Target, FAD-binding FR-type domain-containing protein from Pseudomonadota: MAKPTPRVLEVIGTRYITPNMCRVTLGGAGMVDFPIDQESAYIKLMFPQDADSRPLMRTYTVSVQREDAIDVDFALHETEGPASAWARNAQVGNQILIGGPGPKKAH
Starting antibody Fv, the first reference, each chain numbered sequentially: VH: EVKLQQSGAELARPGTSVKLSCKASGYTLTDYWMQWIKQRPGQGLEWIGAVNPLIDETRFSQKFKGKATLTADKSSSTAYMQLSSLSSEDSAVYFCARDDYDDEKEPSFFFDYWGQGTSVTVSA VL: DIVMTQSQKFMSTSIGDRVSITCKASQNVRNYLAWYQQKPGQSPKLLIYSASTRYTGVPDRFIGSESGTDFTLTISNMQSEDLADYFCQQLYKWPLAFGAGTKLELK

Predicted complex (target, then binder):
Amino acid sequence: MAKPTPRVLEVIGTRYITPNMCRVTLGGAGMVDFPIDQESAYIKLMFPQDADSRPLMRTYTVSVQREDAIDVDFALHETEGPASAWARNAQVGNQILIGGPGPKKAH
Amino acid sequence: EVKLQQSGAELARPGTSVKLSCKASGYTLTDYWMQWIKQRPGQGLEWIGAVNPLIDETRFSQKFKGKATLTADKSSSTAYMQLSSLSSEDSAVYFCARDDYDDEKEPSFFFDYWGQGTSVTVSA
Amino acid sequence: DIVMTQSQKFMSTSIGDRVSITCKASQNVRNYLAWYQQKPGQSPKLLIYSASTRYTGVPDRFIGSESGTDFTLTISNMQSEDLADYFCQQLYKWPLAFGAGTKLELK
């Protein structure tokens, strides 16, 4: 089975929706051809680590979708993993590879 | 069916350059890193470097920086490796391989499809 | 750079034996470890990824295991078609690296 086409998305904003939840808004040219009606769909985020490490892959969901952007929510933990670290340090202009979205309603 | 078809054998003189190709079929070239590996006769596998055709990023073993140049052409589904300033130490079989990943069980990377290899012979 | 050490360059074995090929990483590579088989005149063939997961079509006599930075490929019932070179590879950090290989020979 072919994997979903990878996309390069760009951080266009971040905000804390609770002290322990960071919402990252992803947009940019990689949103061209992103399917509509994908709220709650799964995506794979490929988190960079240090400059020498291969990315870590983790499944997230599309929390909010707009025509040109999606929101992804990150639960932040006392013990920081690579995904939480990335979200805490995300700045406008940072890029991330994603895979997806996955088949909606195929669940 | 996924296939990596490499270009034919090369005979070259010292000090010249050769350009090897690796044509991908059965998948979209820009979905995966393409890897390049050297194997001298009777020797092991030596990692040269990689190219990500989606973002044009390259990585190299320190030994091959300045020796190898990696490119990819999305329109022809072909990755290329150019070897410069050839010497007898460059005589080897060169493989391309697809850098795949599994994200359903245990996230990890692996080279699942390999080209058939291209023999380069540098004769003095 | 991470160095992958296969301490046995050659191993003599017999049909039907259980044989174990070892590979040690100089640093933690998580489970980003693959094993390849190569027969004379052929391209390498993927056997194991994620340290212990068999690739599609690989016989179940090939068993990958790990303990810290020590990795083992075990062939539980060696067959004549298993006579080949075996390479481990770390895929965690750039530059990627293979072990020097272990040649499996009769007797």

All structures and all changes in binding described here are computed predictions, not measurements.

## Trial 1: heavy N52D, light K93L

Heavy N52, in CDR-H2, has no steady contact with the target. Light K93, in CDR-L3, forms a salt bridge with target D50 and packs against target D52 and S53. What happens when both are mutated, N52D and K93L?

Prediction: Binding is much weaker, and the reference stays. The model finds no reliable placement for this mutant, so its contacts cannot be read. A likely factor is that leucine has no positive charge to offer target D50.

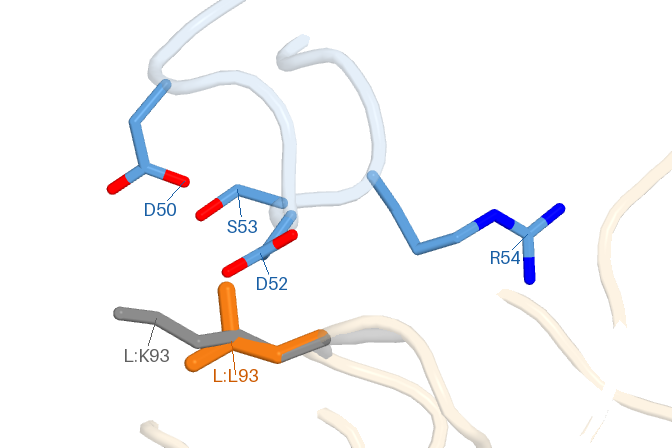
Light K93L laid onto the earlier design's pose, with the old side chain gray, the new one orange and target D50, D52, S53 and R54 blue. Here and below, any dashes link polar atoms that lie close in one sampled model; the text counts only contacts that most of the models share.

## Trial 2: heavy E106S, heavy P107D, light Y92N

In CDR-H3, heavy E106 lacks a steady contact and heavy P107 packs on target M57. In CDR-L3, light Y92 shares a backbone-to-backbone H-bond with target R54. How does the mutant carrying E106S, P107D and Y92N compare?

Prediction: Binding is essentially unchanged, and the reference stays. D107 gains a salt bridge with target K44, S106 makes a backbone H-bond to K44, and N92 keeps the bond to R54. Heavy D103, however, loses its contacts with K44, so gains and losses may roughly cancel.

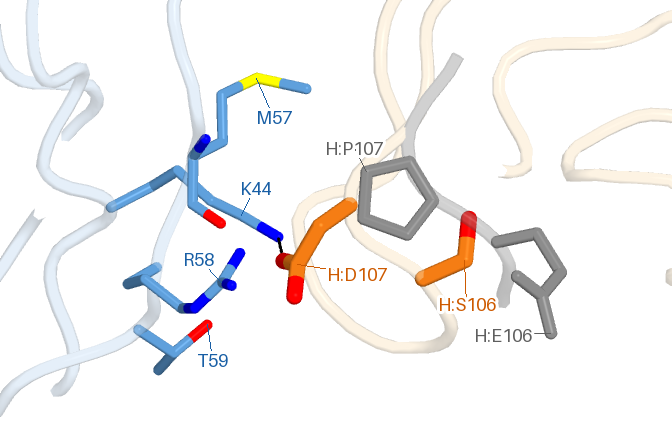
Heavy P107D and E106S, with target K44, M57, R58 and T59.

## Trial 3: heavy R59N, heavy D103N

The side chain of heavy R59, in CDR-H2, H-bonds to the backbone of target A51. Heavy D103, in CDR-H3, packs on target K44 and makes a backbone H-bond to it. What do R59N and D103N do together?

Prediction: Binding is weaker, and the reference stays. The antibody settles in a different pose, where N59 has no steady contact and N103 packs on target R58. Both mutations remove a charge, and the lost negative charge near K44 probably matters, though the pair cannot be separated.

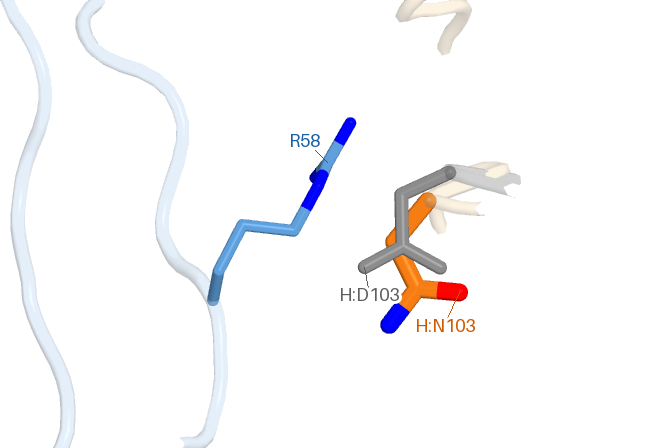
Heavy D103N, with the old binder laid onto the new pose, and target R58.

## Trial 4: heavy W33L, heavy P107D, light W94Y

Heavy W33, in CDR-H1, only grazes target R54, while heavy P107 packs on target M57. Light W94, in CDR-L3, packs on target D52 and R54 and shares a backbone-to-backbone H-bond with D52. Where do W33L, P107D and W94Y lead?

Prediction: Binding is stronger. This mutant becomes the reference, so L33, D107 and Y94 are carried forward. D107 now forms a salt bridge with target R58, as does its neighbor heavy E106, and Y94 keeps the old contacts while adding an H-bond to R54. Extra negative charge facing R58 is a plausible reason, but no single mutation can be credited.

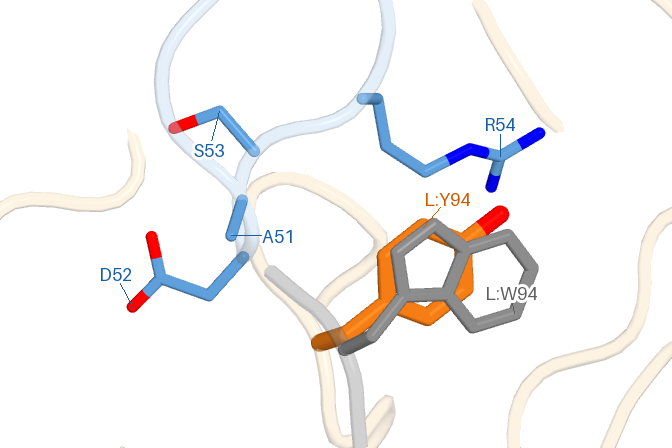
Light W94Y, with target A51, D52, S53 and R54.

## Trial 5: heavy R59F, heavy F109M

Heavy R59 H-bonds through its side chain to the backbone of target A51. Heavy F109, in CDR-H3, packs on target R54, P55 and M57. Can phenylalanine at 59 and methionine at 109 take over?

Prediction: Binding is much weaker, and the reference stays. The pose changes: F59 packs on target P55, and M109 on R54 and L56. Methionine is nonpolar too but lacks an aromatic ring, which may be what this spot misses.

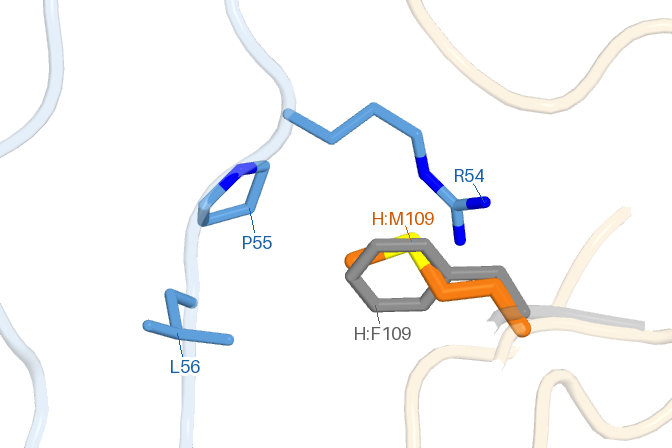
Heavy F109M, with the old binder laid onto the new pose, and target R54, P55 and L56.

## Trial 6: heavy S108R, light L91R

Two residues at the edge of contact change here: heavy S108, in CDR-H3, lightly touches target M57, and light L91, in CDR-L3, lightly touches target R54. What follows from S108R and L91R?

Prediction: The pair is computed to be very unfavorable, and the reference stays. No dependable pose emerges. Arginine is bulky and positive, and a second positive charge beside target R54 would be expected to repel it.

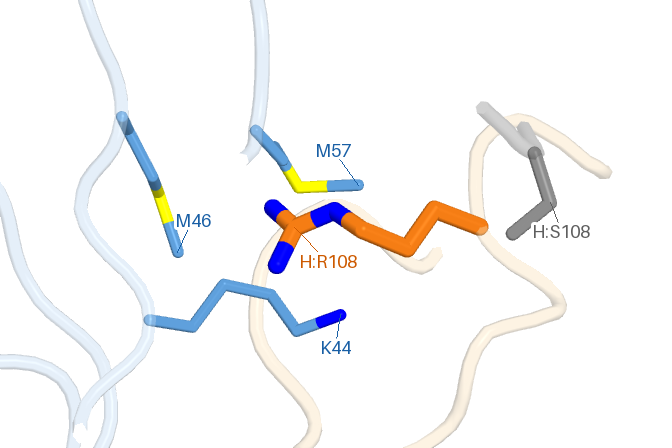
Heavy S108R laid onto the earlier design's pose, with target K44, M46 and M57.

## Trial 7: heavy I55T, light Y92N

Heavy I55, in CDR-H2, barely reaches target V8. Light Y92 holds target R54 through a backbone-to-backbone H-bond. What changes with I55T and Y92N?

Prediction: Binding is stronger, and the mutant becomes the reference, now with T55 and N92 as well. T55 has no steady contact, while N92 keeps the backbone bond, which does not depend on the tyrosine side chain. Elsewhere, heavy R59 gains a salt bridge with target D52 and heavy Y101 packs on target K3. These gains may explain the result, but which mutation brings them is unclear.

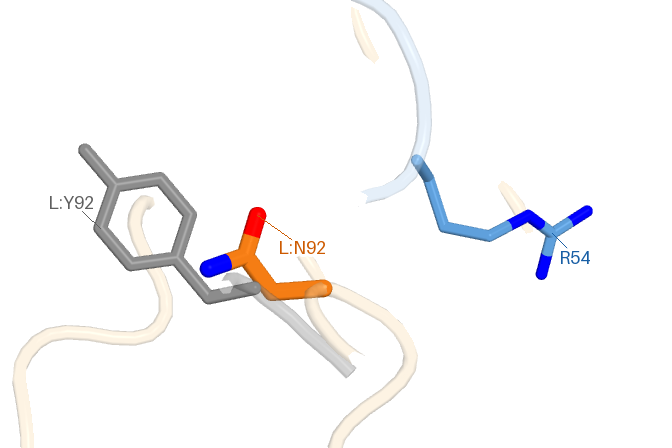
Light Y92N, with target R54.

## Trial 8: heavy L33Y, heavy L54Y, heavy Y101Q

Heavy L33 skims target R54, and heavy L54, in CDR-H2, packs on target T5. Heavy Y101, in CDR-H3, packs on target K3, K44, M46 and M57 and makes a backbone H-bond to K3. How does the interface take L33Y, L54Y and Y101Q?

Prediction: Binding is much weaker, and the reference stays. The model offers no trustworthy pose. Glutamine cannot replace the broad aromatic surface of Y101, a likely contributor, although the other two mutations may also do harm.

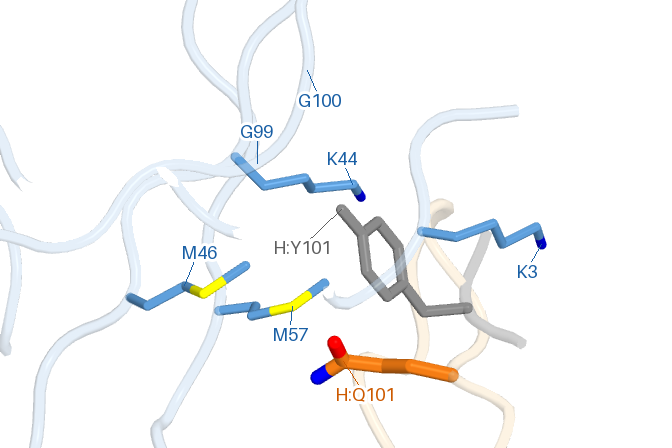
Heavy Y101Q, with target K3, K44, M46, M57, G99 and G100.

## Trial 9: heavy Y32E, heavy D99Y

Heavy Y32, in CDR-H1, packs on target K3; heavy D99, in CDR-H3, forms a salt bridge with target R54. What if a negative charge appears at 32 and disappears at 99, through Y32E and D99Y?

Prediction: This exchange is computed to be very unfavorable, and the reference stays. E32 does pair with K3, and Y99 packs on R54 and H-bonds to it. Yet heavy D103 loses its own salt bridge with K3, so the new charge may merely replace an old one while D99's is lost.

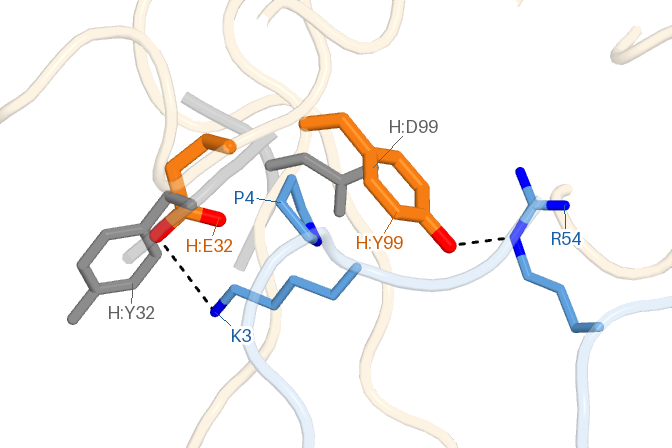
Heavy D99Y and Y32E, with target K3, P4 and R54.

## Trial 10: heavy T55I, heavy F109Y

Heavy T55 touches nothing steadily; heavy F109 packs on target R54, P55 and M57. Does the balance shift when T55I restores the starting residue and F109Y adds a hydroxyl?

Prediction: Binding is weaker, and the reference stays. I55 grazes target V8 again. Y109 still packs on R54 and M57, and its side chain H-bonds to the backbone of P55. A polar group in a largely nonpolar contact may cost more than that bond returns, but the contacts do not settle it.

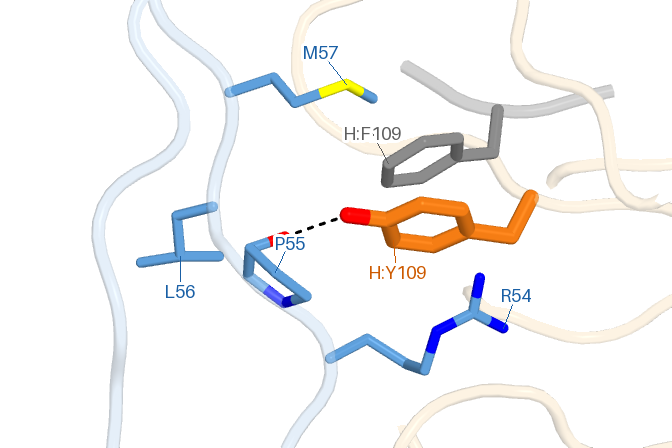
Heavy F109Y, with target R54, P55, L56 and M57.

## Trial 11: heavy D107F, heavy F109Y, light Y94N

Heavy D107 lightly touches target M57 and R58, and heavy F109 packs on R54, P55 and M57. Light Y94 packs on target D52 and R54, with a backbone-to-backbone H-bond to D52. What becomes of a mutant with D107F, F109Y and Y94N?

Prediction: Binding is much weaker, and the reference stays. No reliable pose remains to compare. Losing negative charge near R58 and an aromatic ring at light 94 are both plausible causes.

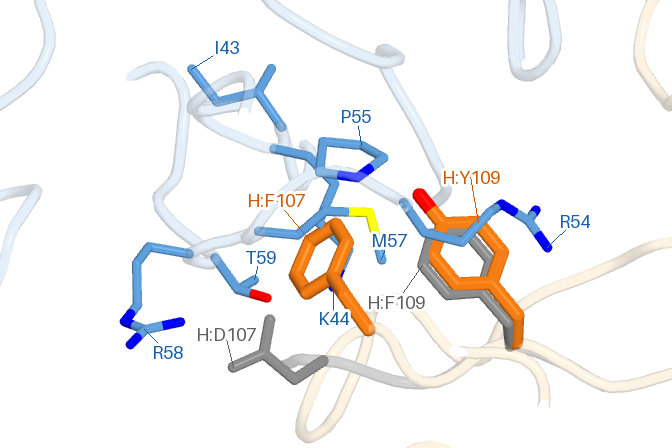
Heavy D107F and F109Y laid onto the earlier design's pose, with target I43, K44, R54, P55, M57, R58 and T59.

## Trial 12: heavy L54V, heavy D100E, heavy Y101V

Heavy L54 packs on target T5, and heavy D100, in CDR-H3, forms a salt bridge with target K3. Heavy Y101 packs on K3, K44, M46 and M57, with a backbone H-bond to K3. How do the closely related L54V and D100E fare alongside Y101V?

Prediction: Binding is much weaker, and the reference stays. V54 packs on target P4 and T5, but E100 hardly meets K3, and V101 reaches only K3 and M57. Valine's smaller, non-aromatic side chain probably covers too little.

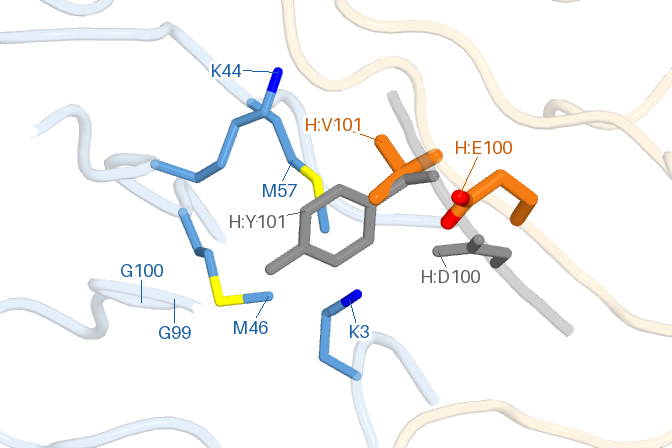
Heavy Y101V and D100E, with target K3, K44, M46, M57, G99 and G100.

## Trial 13: heavy D102Y, heavy D103P

Neighbors in CDR-H3 change together. Heavy D102 makes a backbone H-bond to target K44; heavy D103 forms a salt bridge with target K3 and packs on target P103. What do D102Y and D103P bring?

Prediction: The result is much weaker binding, and the reference stays. The pose shifts. Y102 packs on target P6, M46 and G99, and P103 of the heavy chain packs on M57, but heavy Y101 loses its hold on K3. Proline cannot supply the charge that D103 offers K3, a likely part of the loss.

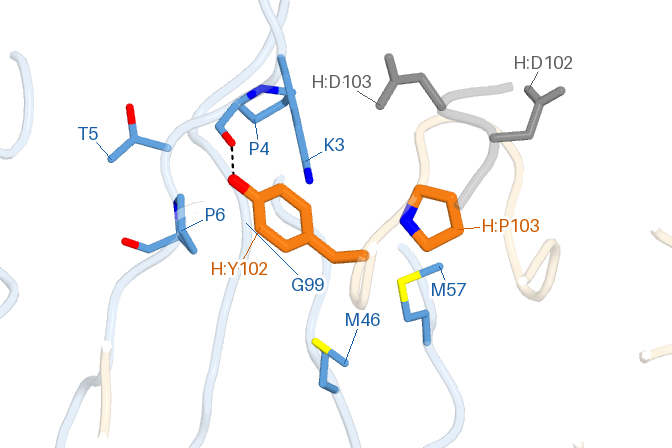
Heavy D102Y and D103P, with the old binder laid onto the new pose, and target K3, P4, T5, P6, M46, M57 and G99.

## Trial 14: heavy N52H, heavy S108P, light Y94H

Heavy N52 has no steady contact, and heavy S108 only brushes target M57. Light Y94 packs on target D52 and R54 and shares a backbone-to-backbone H-bond with D52. What is the effect of N52H, S108P and Y94H?

Prediction: Binding is much weaker, and the reference stays. H52 still lacks a steady contact, P108 packs on M57, and H94 adds a side-chain H-bond to D52's backbone but no longer packs on R54. That lost packing may contribute, though the contacts do not account for so large a drop.

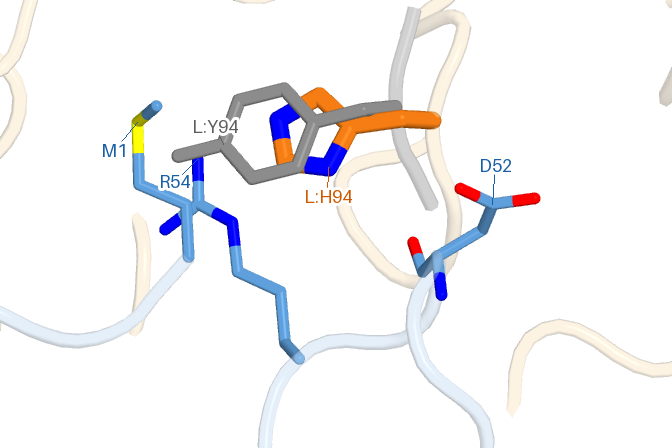
Light Y94H, with target M1, D52 and R54.

## Trial 15: heavy E104Q, heavy D107L

Heavy E104, in CDR-H3, packs on target Y42, H-bonds to it, and makes a backbone H-bond to target T59. Heavy D107 lightly touches target M57 and R58. Are their negative charges needed, or will E104Q and D107L do?

Prediction: Without them, binding is much weaker, and the reference stays. Q104 packs on target P103 instead, and L107 merely grazes K44 and M57. Both mutations remove negative charge from a loop facing lysines and arginines, which probably hurts.

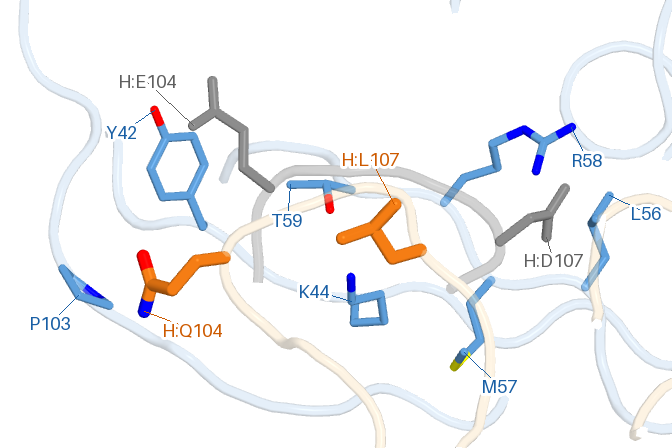
Heavy D107L and E104Q, with target Y42, K44, L56, M57, R58, T59 and P103.

## Trial 16: heavy Y32K, heavy D102Y, light L91F

Heavy Y32 packs on target K3, heavy D102 makes a backbone H-bond to target K44, and light L91 just touches target R54. What do Y32K, D102Y and L91F do in combination?

Prediction: The combination is computed to be very unfavorable, and the reference stays. K32 moves to target M1, while Y102 and F91 keep the contacts of their predecessors. Heavy D103 and Y101 lose their bonds to K3. A lysine placed near K3 likely repels it.

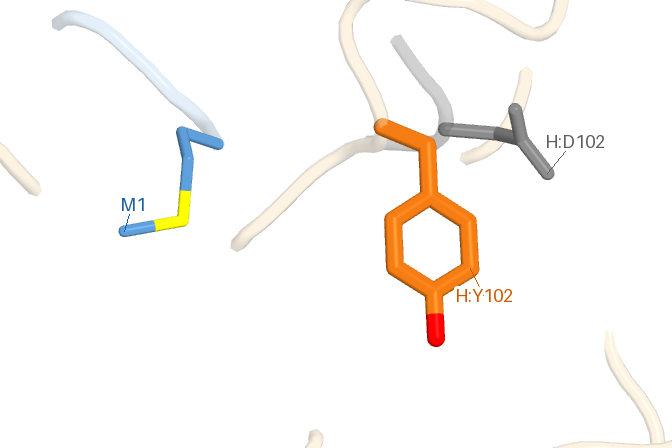
Heavy D102Y, with target M1.

## Trial 17: heavy S108T, light Y94W

Heavy S108 slightly touches target M57. Light Y94 packs on target D52 and R54 and shares a backbone-to-backbone H-bond with D52. What comes of S108T together with Y94W, which restores the starting tryptophan?

Prediction: Binding is stronger, and the mutant becomes the reference, with T108 and W94. Both residues keep their predecessors' contacts, and heavy R59 even loses its salt bridge with D52. The contacts therefore do not explain the gain; tryptophan's larger aromatic surface is one possibility.

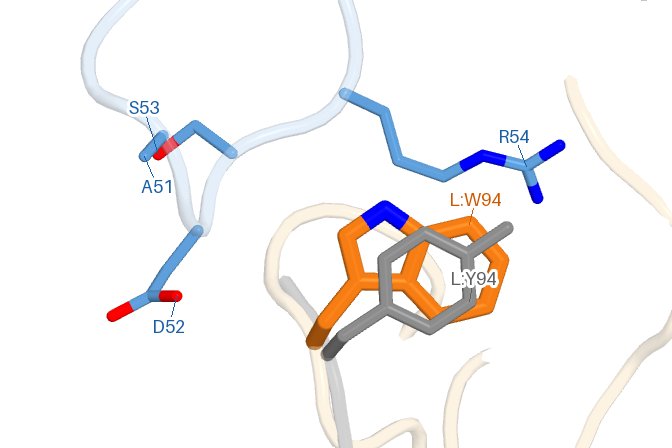
Light Y94W, with target A51, D52, S53 and R54.

## Trial 18: heavy R59A, heavy F109E

Heavy R59 H-bonds through its side chain to the backbone of target A51, and heavy F109 packs on target R54, P55 and M57. Can the interface accept R59A and F109E?

Prediction: Binding is much weaker, and the reference stays. A59 packs on target M1. E109 gains a salt bridge with R54 and packs on K3, but leaves P55 and M57, where a charged side chain is a poor substitute for a nonpolar ring.

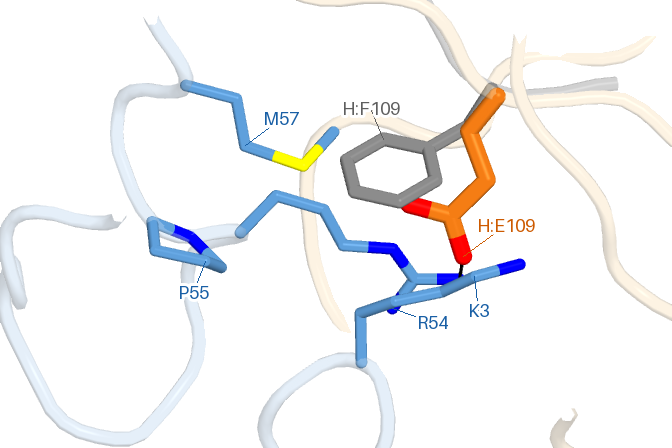
Heavy F109E, with target K3, R54, P55 and M57.

## Which design is best?

The trial 17 mutant is the overall best, with predicted binding far stronger than the start. It carries heavy W33L, I55T, P107D and S108T, and light Y92N; light 94 is tryptophan, as at the start.

Final design, heavy and light chains: VH: EVKLQQSGAELARPGTSVKLSCKASGYTLTDYLMQWIKQRPGQGLEWIGAVNPLTDETRFSQKFKGKATLTADKSSSTAYMQLSSLSSEDSAVYFCARDDYDDEKEDTFFFDYWGQGTSVTVSA VL: DIVMTQSQKFMSTSIGDRVSITCKASQNVRNYLAWYQQKPGQSPKLLIYSASTRYTGVPDRFIGSESGTDFTLTISNMQSEDLADYFCQQLNKWPLAFGAGTKLELK

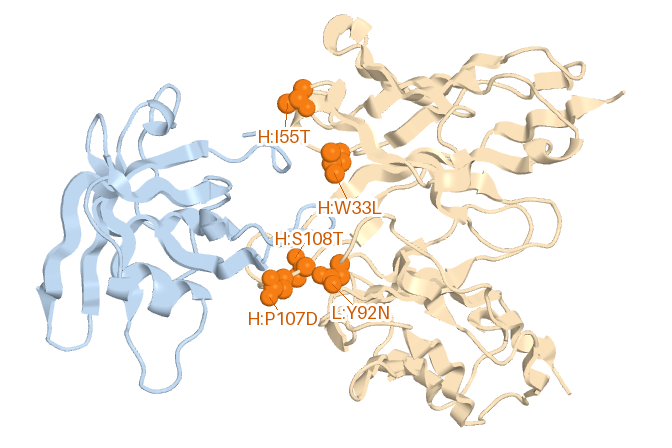
The whole final complex, target pale blue and binder pale orange, with side chains that differ from the start as orange spheres.

## What does this target want from a binder?

The predictions favor a heavy CDR-H3 rich in negative charge, facing target K3, K44, R54 and R58. In the final model D99 pairs with R54, D100 and D103 pair with K3, and D107 lies against R58. Placement matters as well as charge: E32, E100 and E109 all appear in weaker mutants, though always with other mutations.

Between these acids, the loop needs aromatic side chains. Y101 covers K3, K44, M46 and M57, and both Q and V there accompany large losses. F109 covers R54, P55 and M57; M, E and Y all come with weaker predicted binding, Y in one case less severely.

Heavy R59 is best kept for its H-bond to A51, since N, F and A each appear in losing pairs. On the light chain, K93 suits the acidic stretch around D50 and D52, and position 94 favors a large aromatic: W and Y both occur in improved designs, N and H only in poor ones. Light 92 tolerates N because its bond runs through the backbone.

What to avoid is added positive charge near K3 or R54, loss of the CDR-H3 acids, and small or polar replacements for Y101 and F109. Most mutations were tried in company, so these remain leanings rather than rules.